Designing a minibinder against an HscB co-chaperone homolog

The target was the co-chaperone protein HscB homolog from Candidatus Enterovibrio luxaltus, or possibly one domain of it.

Target sequence: MNYFELFGLLCHFKLDTGSLALKFRELQRRFHPDRFTTASEQDRLLAVQKASFINEAYQTLHDPVRRAEYMLSLNELDLYNEQQTMQESTFLMQQMKLRAELNEIAESNQVGVLLFNFEQKTTAIYNALLLELENELRDAKWATAATLVHKLKFLVKLKQEIERIEDRLLC

Starting binder, 66 residues: MFDEEEVELVVRRYERSGAEELARNVREVLERALREGDEETLIRLLVLFLIGSDEELEEFVREVLR

Computed backbone of the complex, before any changes:
């Protein structure tokens, strides 16, 4: 049983997050510890294992990049591939320039304003890649989709760095 | 394309975190790769810098310098 089947969803990248959340809450209630207080020890263990699997499945499908990685794994694709050096080299230089820009922003007297503008720019890049990923997954172009997932991982890491700087400002 | 500014960007991250041995090894690998035109090693290091763990990067640079 895969994660989509667990929630009664079609294996599509574009999914109804409200429907996912509703089915997750229903399964959470069904396997809540309170429902197993009088059950056998074996049944309580099975319920804990099921709850853990449900939580893992939700966390995977809730995040678009993890969802796409999961879909690729169902089609037996290995994301560790060094063969796309030329296009990755250009994208890598773009990523290095973004990291240099973020460093300059982090040391600026105007970090709040500059960081907001930087986040808007990087979010636009992220959303464009997600839309492209949706199209490639819909068309079952798994190799191209794997390339896009790789690119999205760079943006996810960059977003984490932005969030770290934002947290520092709030303290 | 890739030059001294990017070398300093990468190395400074590990210097600031106090990982001085890692910083030295990363600098040597990057400078060697640039000097020798070893694009494959350069790309692999940059990928690990951008999305890899520090442990993965450390293992890689030690392997290259072996």
């Amino acid at each position: 049983m895969n994660y989509f089947e667990l929630f009664g969803l079609l294996c599509h990248f574009k999914l109804d997050t409200g429907s996912l959340a509703l089915k997750f809450r229903e399964l959470q209630r069904r396997f809540h510890p309170d429902r197993f207080t009088t059950a056998s020890e074996q049944d309580r263990l099975l319920a804990v294992q099921k709850a853990s699997f449900i939580n893992e499945a939700y966390q995977t499908l809730h995040d678009p990049v993890r969802r796409a990685e999961y879909m690729l794994s169902l089609n037996e694709l290995d994301l560790y591939n060094e063969q796309q050096t030329m296009q990755e080299s250009t994208f890598l230089m773009q990523q290095m320039k973004l990291r240099a820009e973020l460093n300059e922003i982090a040391e600026s007297n105007q970090v709040g304003v500059l960081l907001f503008n930087f986040e808007q720019k990087t979010t636009a890049i992220y959303n464009a890649l997600l839309l492209e990923l949706e199209n490639e997954l819909r068309d079952a172009k798994w190799a191209t989709a794997a390339t896009l997932v790789h690119k999205l991982k760079f943006l996810v890491k960059l977003k984490q760095e932005i969030e770290r700087i934002e947290d520092r400002l709030l303290c | 394309m890739f030059d001294e500014e990017e070398v300093e960007l990468v190395v400074r991250r590990y210097e600031r975190s106090g990982a001085e041995e890692l910083a030295r090894n990363v600098r040597e690998v990057l400078e060697r790769a640039l000097r020798e035109g070893d694009e494959e090693t350069l790309i692999r290091l940059l990928v690990l810098f951008l999305i890899g763990s520090d442990e993965e990067l450390e293992e890689f640079v030690r392997e290259v310098l072996r």

The site was almost entirely helical. It combined hydrophobic target residues (Leu92, Met93, Met96, Ala100 and Phe154) with polar and charged ones, including Gln95, Arg99, Asn103, Glu104, Glu107, Lys157 and Glu161. The binder faced it mainly with helices 1 and 3. All structures and binding outcomes here were computed, and none was checked by experiment. Each variant was made from the running best and compared with it.

1. L42A+L65R gave a predicted gain in binding and became the running best. Binder position 42 lay in helix 3 and position 65 in helix 4, and neither touched the target consistently before or after. The contacts therefore did not explain the gain, and neither replacement could be credited alone.

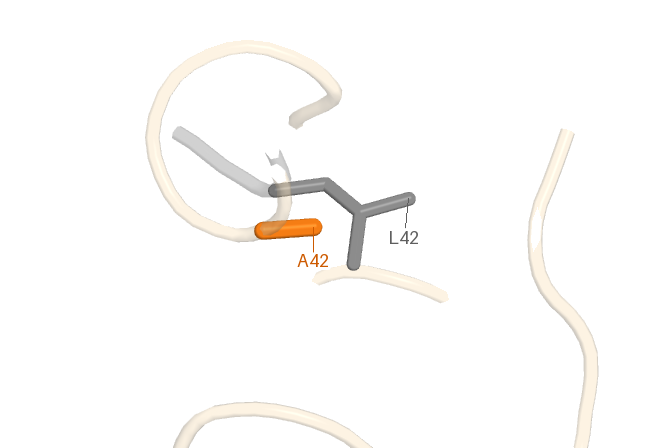
L42A, with no target residue near enough to draw; close-ups show the old side chain in gray, the new one in orange and target residues in blue. Here and below, any dashes link polar atoms that lie close in one sampled model; the text counts only contacts that most of the models share.

2. With E6Q, predicted binding was stronger, and the replacement was kept. In binder helix 1, Gln6 lay against target Met96 just as Glu6 had, while binder Met1 gained contact with target Met93. Glutamine has nearly the shape of glutamate without the charge, which may have suited these nonpolar methionines better.

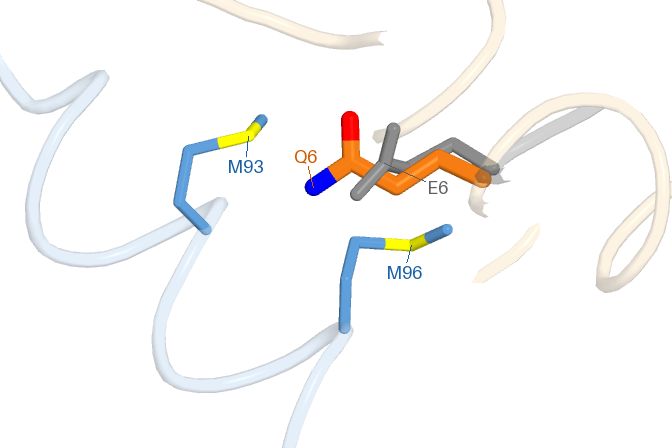
E6Q with target Met93 and Met96.

3. V10I+R16K, both in helix 1, decreased predicted affinity and was set aside. Binder Val10 had only grazed target Met96, whereas the larger isoleucine rested against it. Lys16 preserved the salt bridge that Arg16 had made with target Glu107. Nothing in these contacts accounted for the loss, a reminder that added packing need not improve a design.

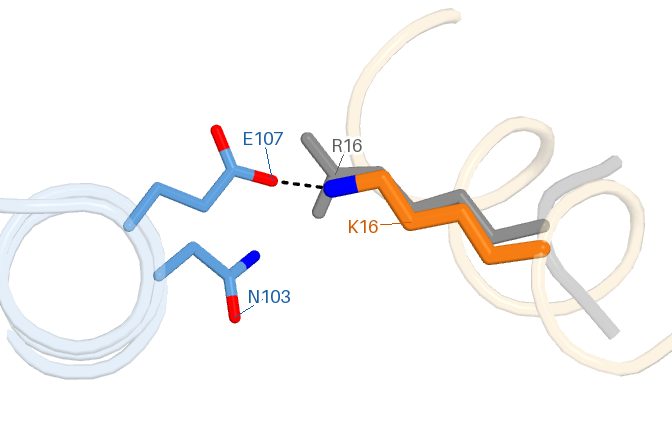
R16K with target Asn103 and Glu107.

4. R16A+V47R left predicted binding about the same, so the running best stood. Ala16 gave up the salt bridge to target Glu107. In helix 3, Val47 had packed against target Thr85 and Phe154, but arginine merely brushed Phe154. Meanwhile, binder Leu9 reached target Arg99 and Asn103, and binder Arg13 paired with target Glu161. These additions may have offset what was lost.

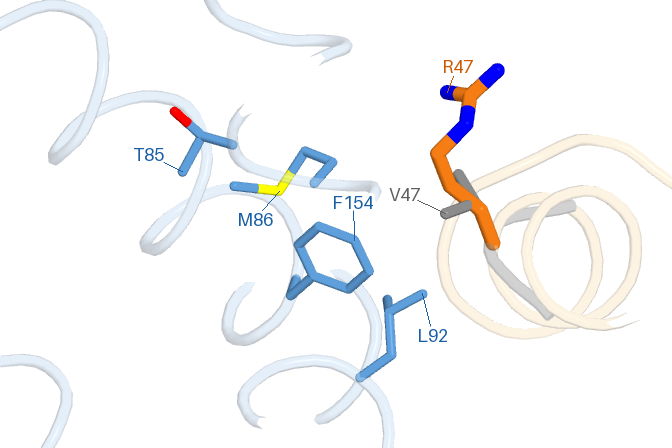
V47R with target Thr85, Met86, Leu92 and Phe154.

5. L50K produced a large predicted loss and was discarded. From helix 3, binder Leu50 had nestled against target Gln95, Met96, Arg99 and Phe154, with a backbone hydrogen bond to Arg99. The lysine variant could not be placed reliably on the target. A positive charge was probably a poor substitute for leucine among nonpolar groups and beside an arginine.

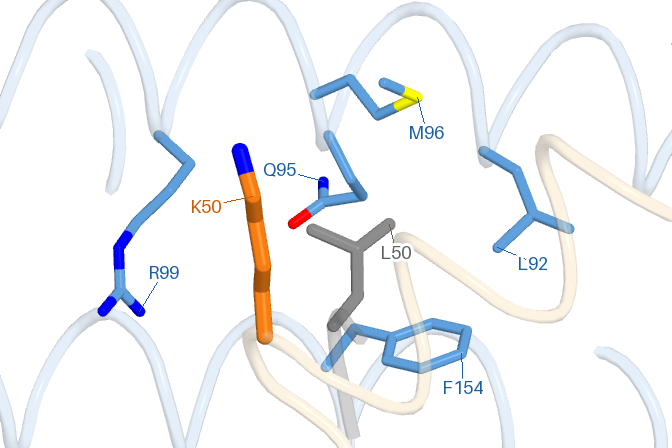
L50K with target Leu92, Gln95, Met96, Arg99 and Phe154.

6. The modelled interaction got weaker with R16Y+I43V, which was not kept. Binder Tyr16 made a hydrogen bond to target Glu107 in place of the salt bridge. Shortening Ile43 in helix 3 retained target Leu92 but lost Met86, and binder Val47 left target Phe154. The extra Leu9 and Arg13 contacts of variant 4 reappeared. Thinner hydrophobic packing may have outweighed them, although the two replacements could not be separated.

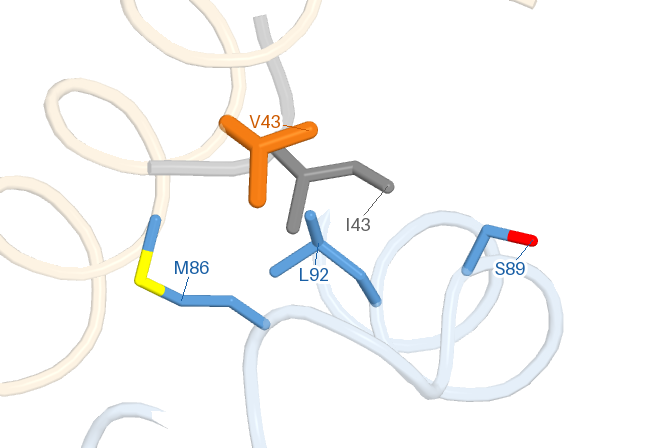
I43V with target Met86, Ser89 and Leu92.

7. Under L50N, predicted affinity fell sharply, and the running best was unchanged. No dependable binding arrangement emerged to replace the packing of binder Leu50 around target Met96 and Phe154. Asparagine is uncharged and close to leucine in size, so the result suggested that this position needed a nonpolar side chain, and that avoiding charge was not enough.

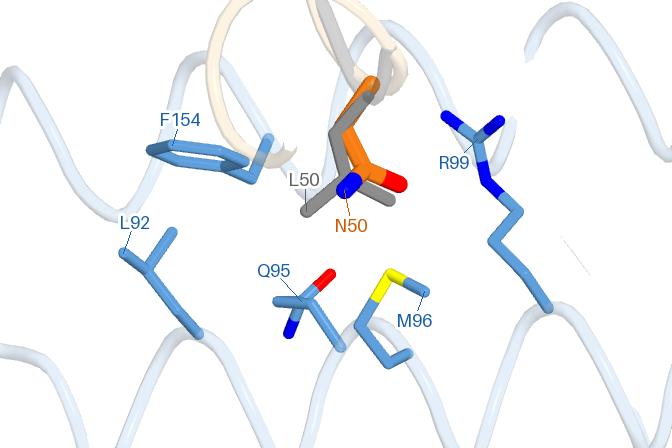
L50N superimposed on the earlier design's pose, with target Leu92, Gln95, Met96, Arg99 and Phe154.

8. M1E+F2Y, in the binder's N-terminal loop, weakened predicted binding and was dropped. Met1 had packed against target Met93, whereas glutamate only skimmed Ser89 and Met93. Phe2 had touched Met93 lightly, and tyrosine made no lasting contact. Binder Gln6 picked up Met93, but Val47 lost target Phe154. A more polar terminus plausibly covered the methionine less well.

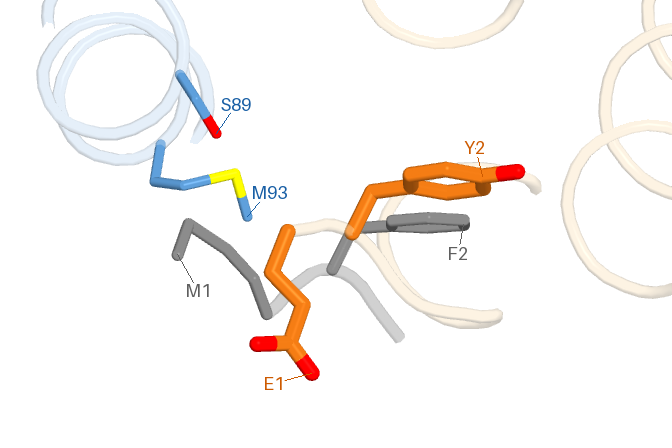
M1E+F2Y with target Ser89 and Met93.

9. R16K+L50V made the modelled interaction much weaker and was not adopted. Binder Lys16 still paired with target Glu107, and Arg13 gained a salt bridge to target Glu161. Val50, however, reached only target Phe154, losing Gln95, Met96 and Arg99, including the backbone hydrogen bond. Valine was probably too short for this position, though R16K may also have contributed.

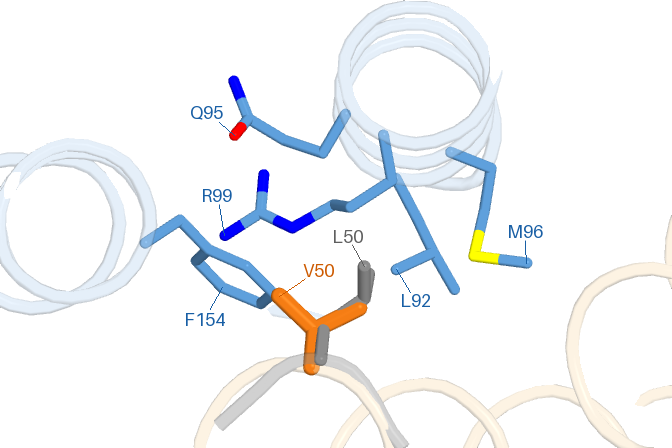
L50V with target Leu92, Gln95, Met96, Arg99 and Phe154.

10. F49L brought a steep drop in predicted affinity, so the phenylalanine stayed. Binder Phe49, in helix 3, had lain against target Met96, and with leucine the binder's placement became uncertain. Aromatic rings pack favorably against methionine sulfur, and a smaller aliphatic group may not have supplied the same surface.

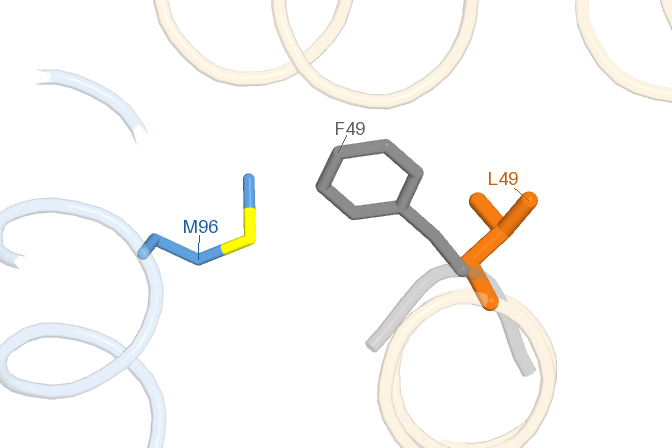
F49L with target Met96.

11. L9I+I51G increased predicted affinity and became the running best. In helix 1, Leu9 had contacted target Ala100, while Ile9 packed against Met96, Arg99 and Ala100 and made a backbone hydrogen bond to Asn103. In helix 3, Ile51 had rested on target Phe154 and Lys157, which glycine hardly reached. Binder Arg12 gained contact with target Asn103 and a salt bridge to Glu104, Arg13 paired with target Glu161, and Arg16 lost its bridge to target Glu107. The pattern suggested that helix 1 had settled into a better fit, but neither replacement was tested alone.

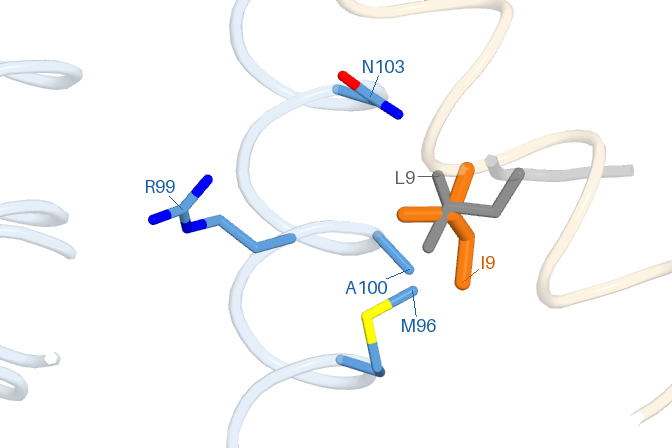
L9I with target Met96, Arg99, Ala100 and Asn103.

12. F49L, applied to the new running best, gave a large predicted loss and was rejected. Binder Phe49 had by now been contacting target Arg99 as well as Met96, and the leucine variant again had no well-defined position on the target. The new helix 1 contacts apparently could not compensate for the missing ring.

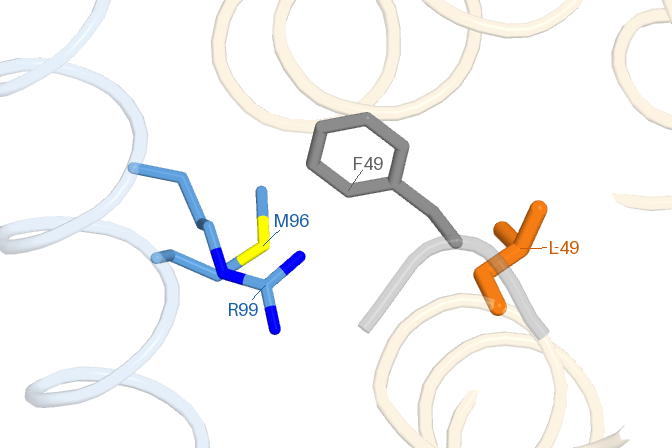
F49L with target Met96 and Arg99.

13. Predicted binding was far weaker with V10P+L46F, which was set aside. Binder Val10 had only a marginal contact with target Met96, while Leu46, in helix 3, packed against it. The variant yielded no trustworthy complex. Proline could have disrupted helix 1, or phenylalanine could have crowded Met96, and the pair did not distinguish these explanations.

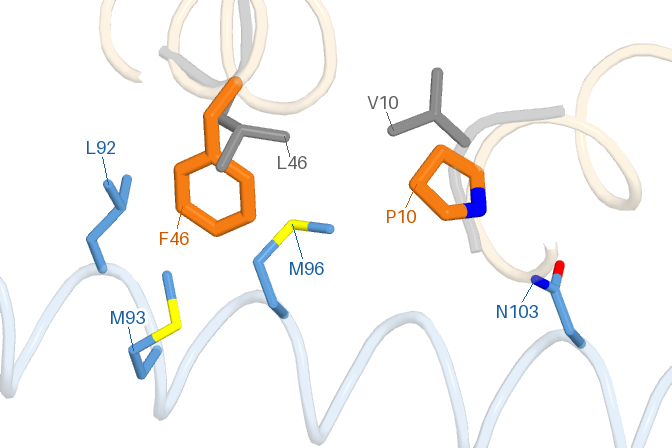
V10P+L46F superimposed on the earlier design's pose, with target Leu92, Met93, Met96 and Asn103.

14. R16S made little difference to predicted affinity, and the running best was retained. Binder Arg16 had hydrogen-bonded to target Asn103 and touched Ala106, but it also sat near the like charge of target Arg168. Serine only grazed Arg168, and binder Arg13 gained packing against target Arg164. Relief of repulsion may have balanced the lost contacts. As in variant 4, arginine appeared dispensable here.

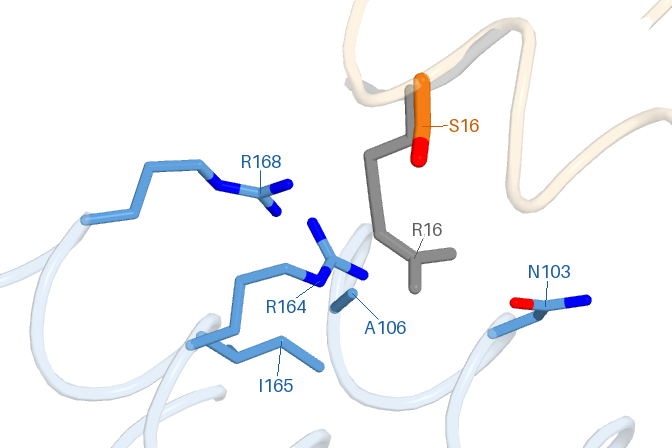
R16S with target Asn103, Ala106, Arg164, Ile165 and Arg168.

15. With L46A, the modelled interaction weakened greatly, and the leucine was kept. The alanine variant lacked a reliable binding pose. As a lone replacement, it showed that binder Leu46 mattered, probably because a methyl group could not cover target Met96 as leucine had, or support the surrounding binder residues as well.

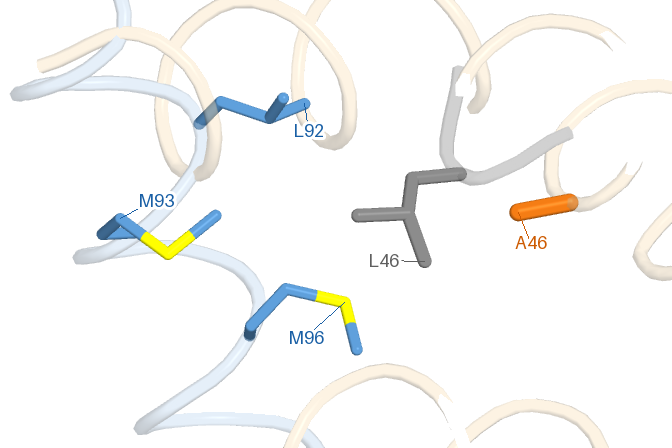
L46A superimposed on the earlier design's pose, with target Leu92, Met93 and Met96.

16. V10M+L50K led to a large decrease in predicted affinity and was discarded. Binder Val10 had been at the fringe of target Met96, whereas Leu50 had added target Leu92 to its earlier partners. No convincing placement was found for the variant. L50K alone had done similar damage in variant 5, so it was the likely cause, and the effect of methionine remained unknown.

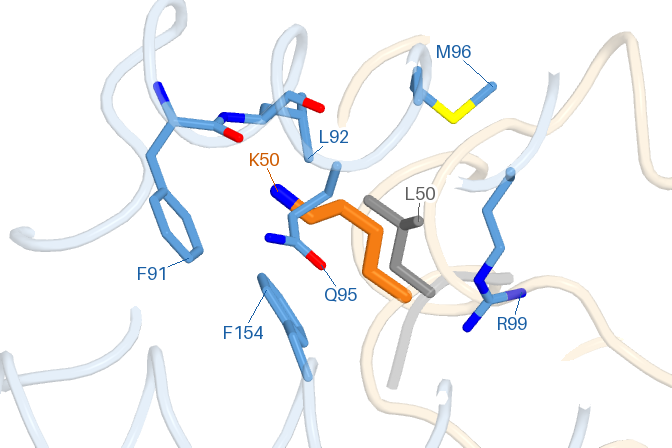
L50K superimposed on the earlier design's pose, with target Phe91, Leu92, Gln95, Met96, Arg99 and Phe154.

17. For R12K+F49Q, predicted binding was much weaker, and the running best stood. Binder Arg12 had packed against target Asn103 and formed salt bridges with Glu104 and Glu107, while Phe49 had covered target Met96 and Arg99. How the variant would sit on the target was unresolved. Given both F49L results, removal of the ring was the likelier cause, although lysine may also have bridged the glutamates less well.

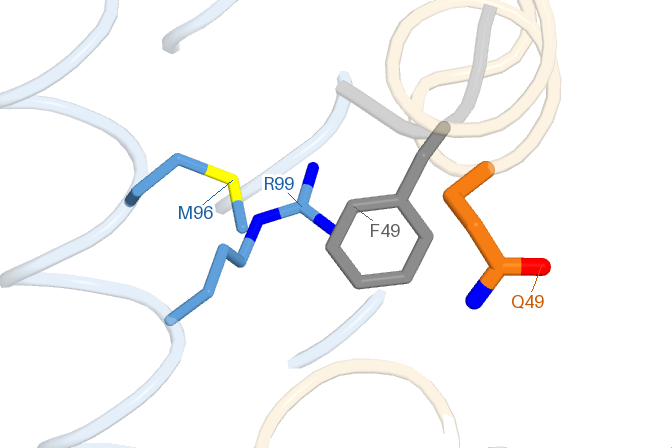
F49Q superimposed on the earlier design's pose, with target Met96 and Arg99.

The overall best was variant 11, which carried E6Q+L9I+L42A+I51G+L65R. Its interface was modelled with confidence, and its predicted binding was far stronger than that of the starting binder.

Final sequence: MFDEEQVEIVVRRYERSGAEELARNVREVLERALREGDEETAIRLLVLFLGGSDEELEEFVREVRR

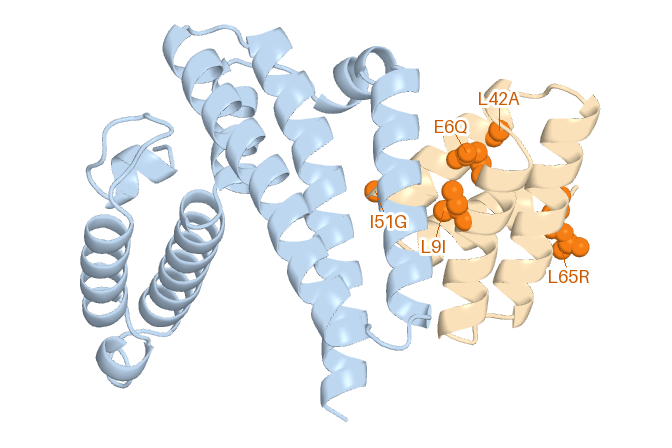
The whole final complex, with the target in pale blue, the binder in pale orange and the side chains that differ from the start as orange spheres.

Above all, the predictions favored close hydrophobic packing from binder helix 3 around target Met96, Arg99 and Phe154. They called for leucine at binder position 50, an aromatic ring at 49 and a medium-sized aliphatic side chain, leucine, at 46. Large predicted losses accompanied charged, polar or shorter residues at 50, nonaromatic residues at 49, and alanine at 46. Phenylalanine at 46 and proline at 10 fared poorly together.

Around this core, the predictions favored neutral Gln6 beside target Met96, a nonpolar N-terminus over target Met93, and Ile9 in combination with Gly51. In the final model, binder Val47 lay against target Phe154, and the backbone of binder Gly52 hydrogen-bonded to target Lys157. Binder Arg12 paired with target Glu104 and Glu107, and Arg13 with target Glu161, though neither arginine was tested alone, while position 16 tolerated a small side chain. These outer salt bridges were best treated as additions to the hydrophobic core, since gaining one did not prevent a predicted loss when that core was trimmed.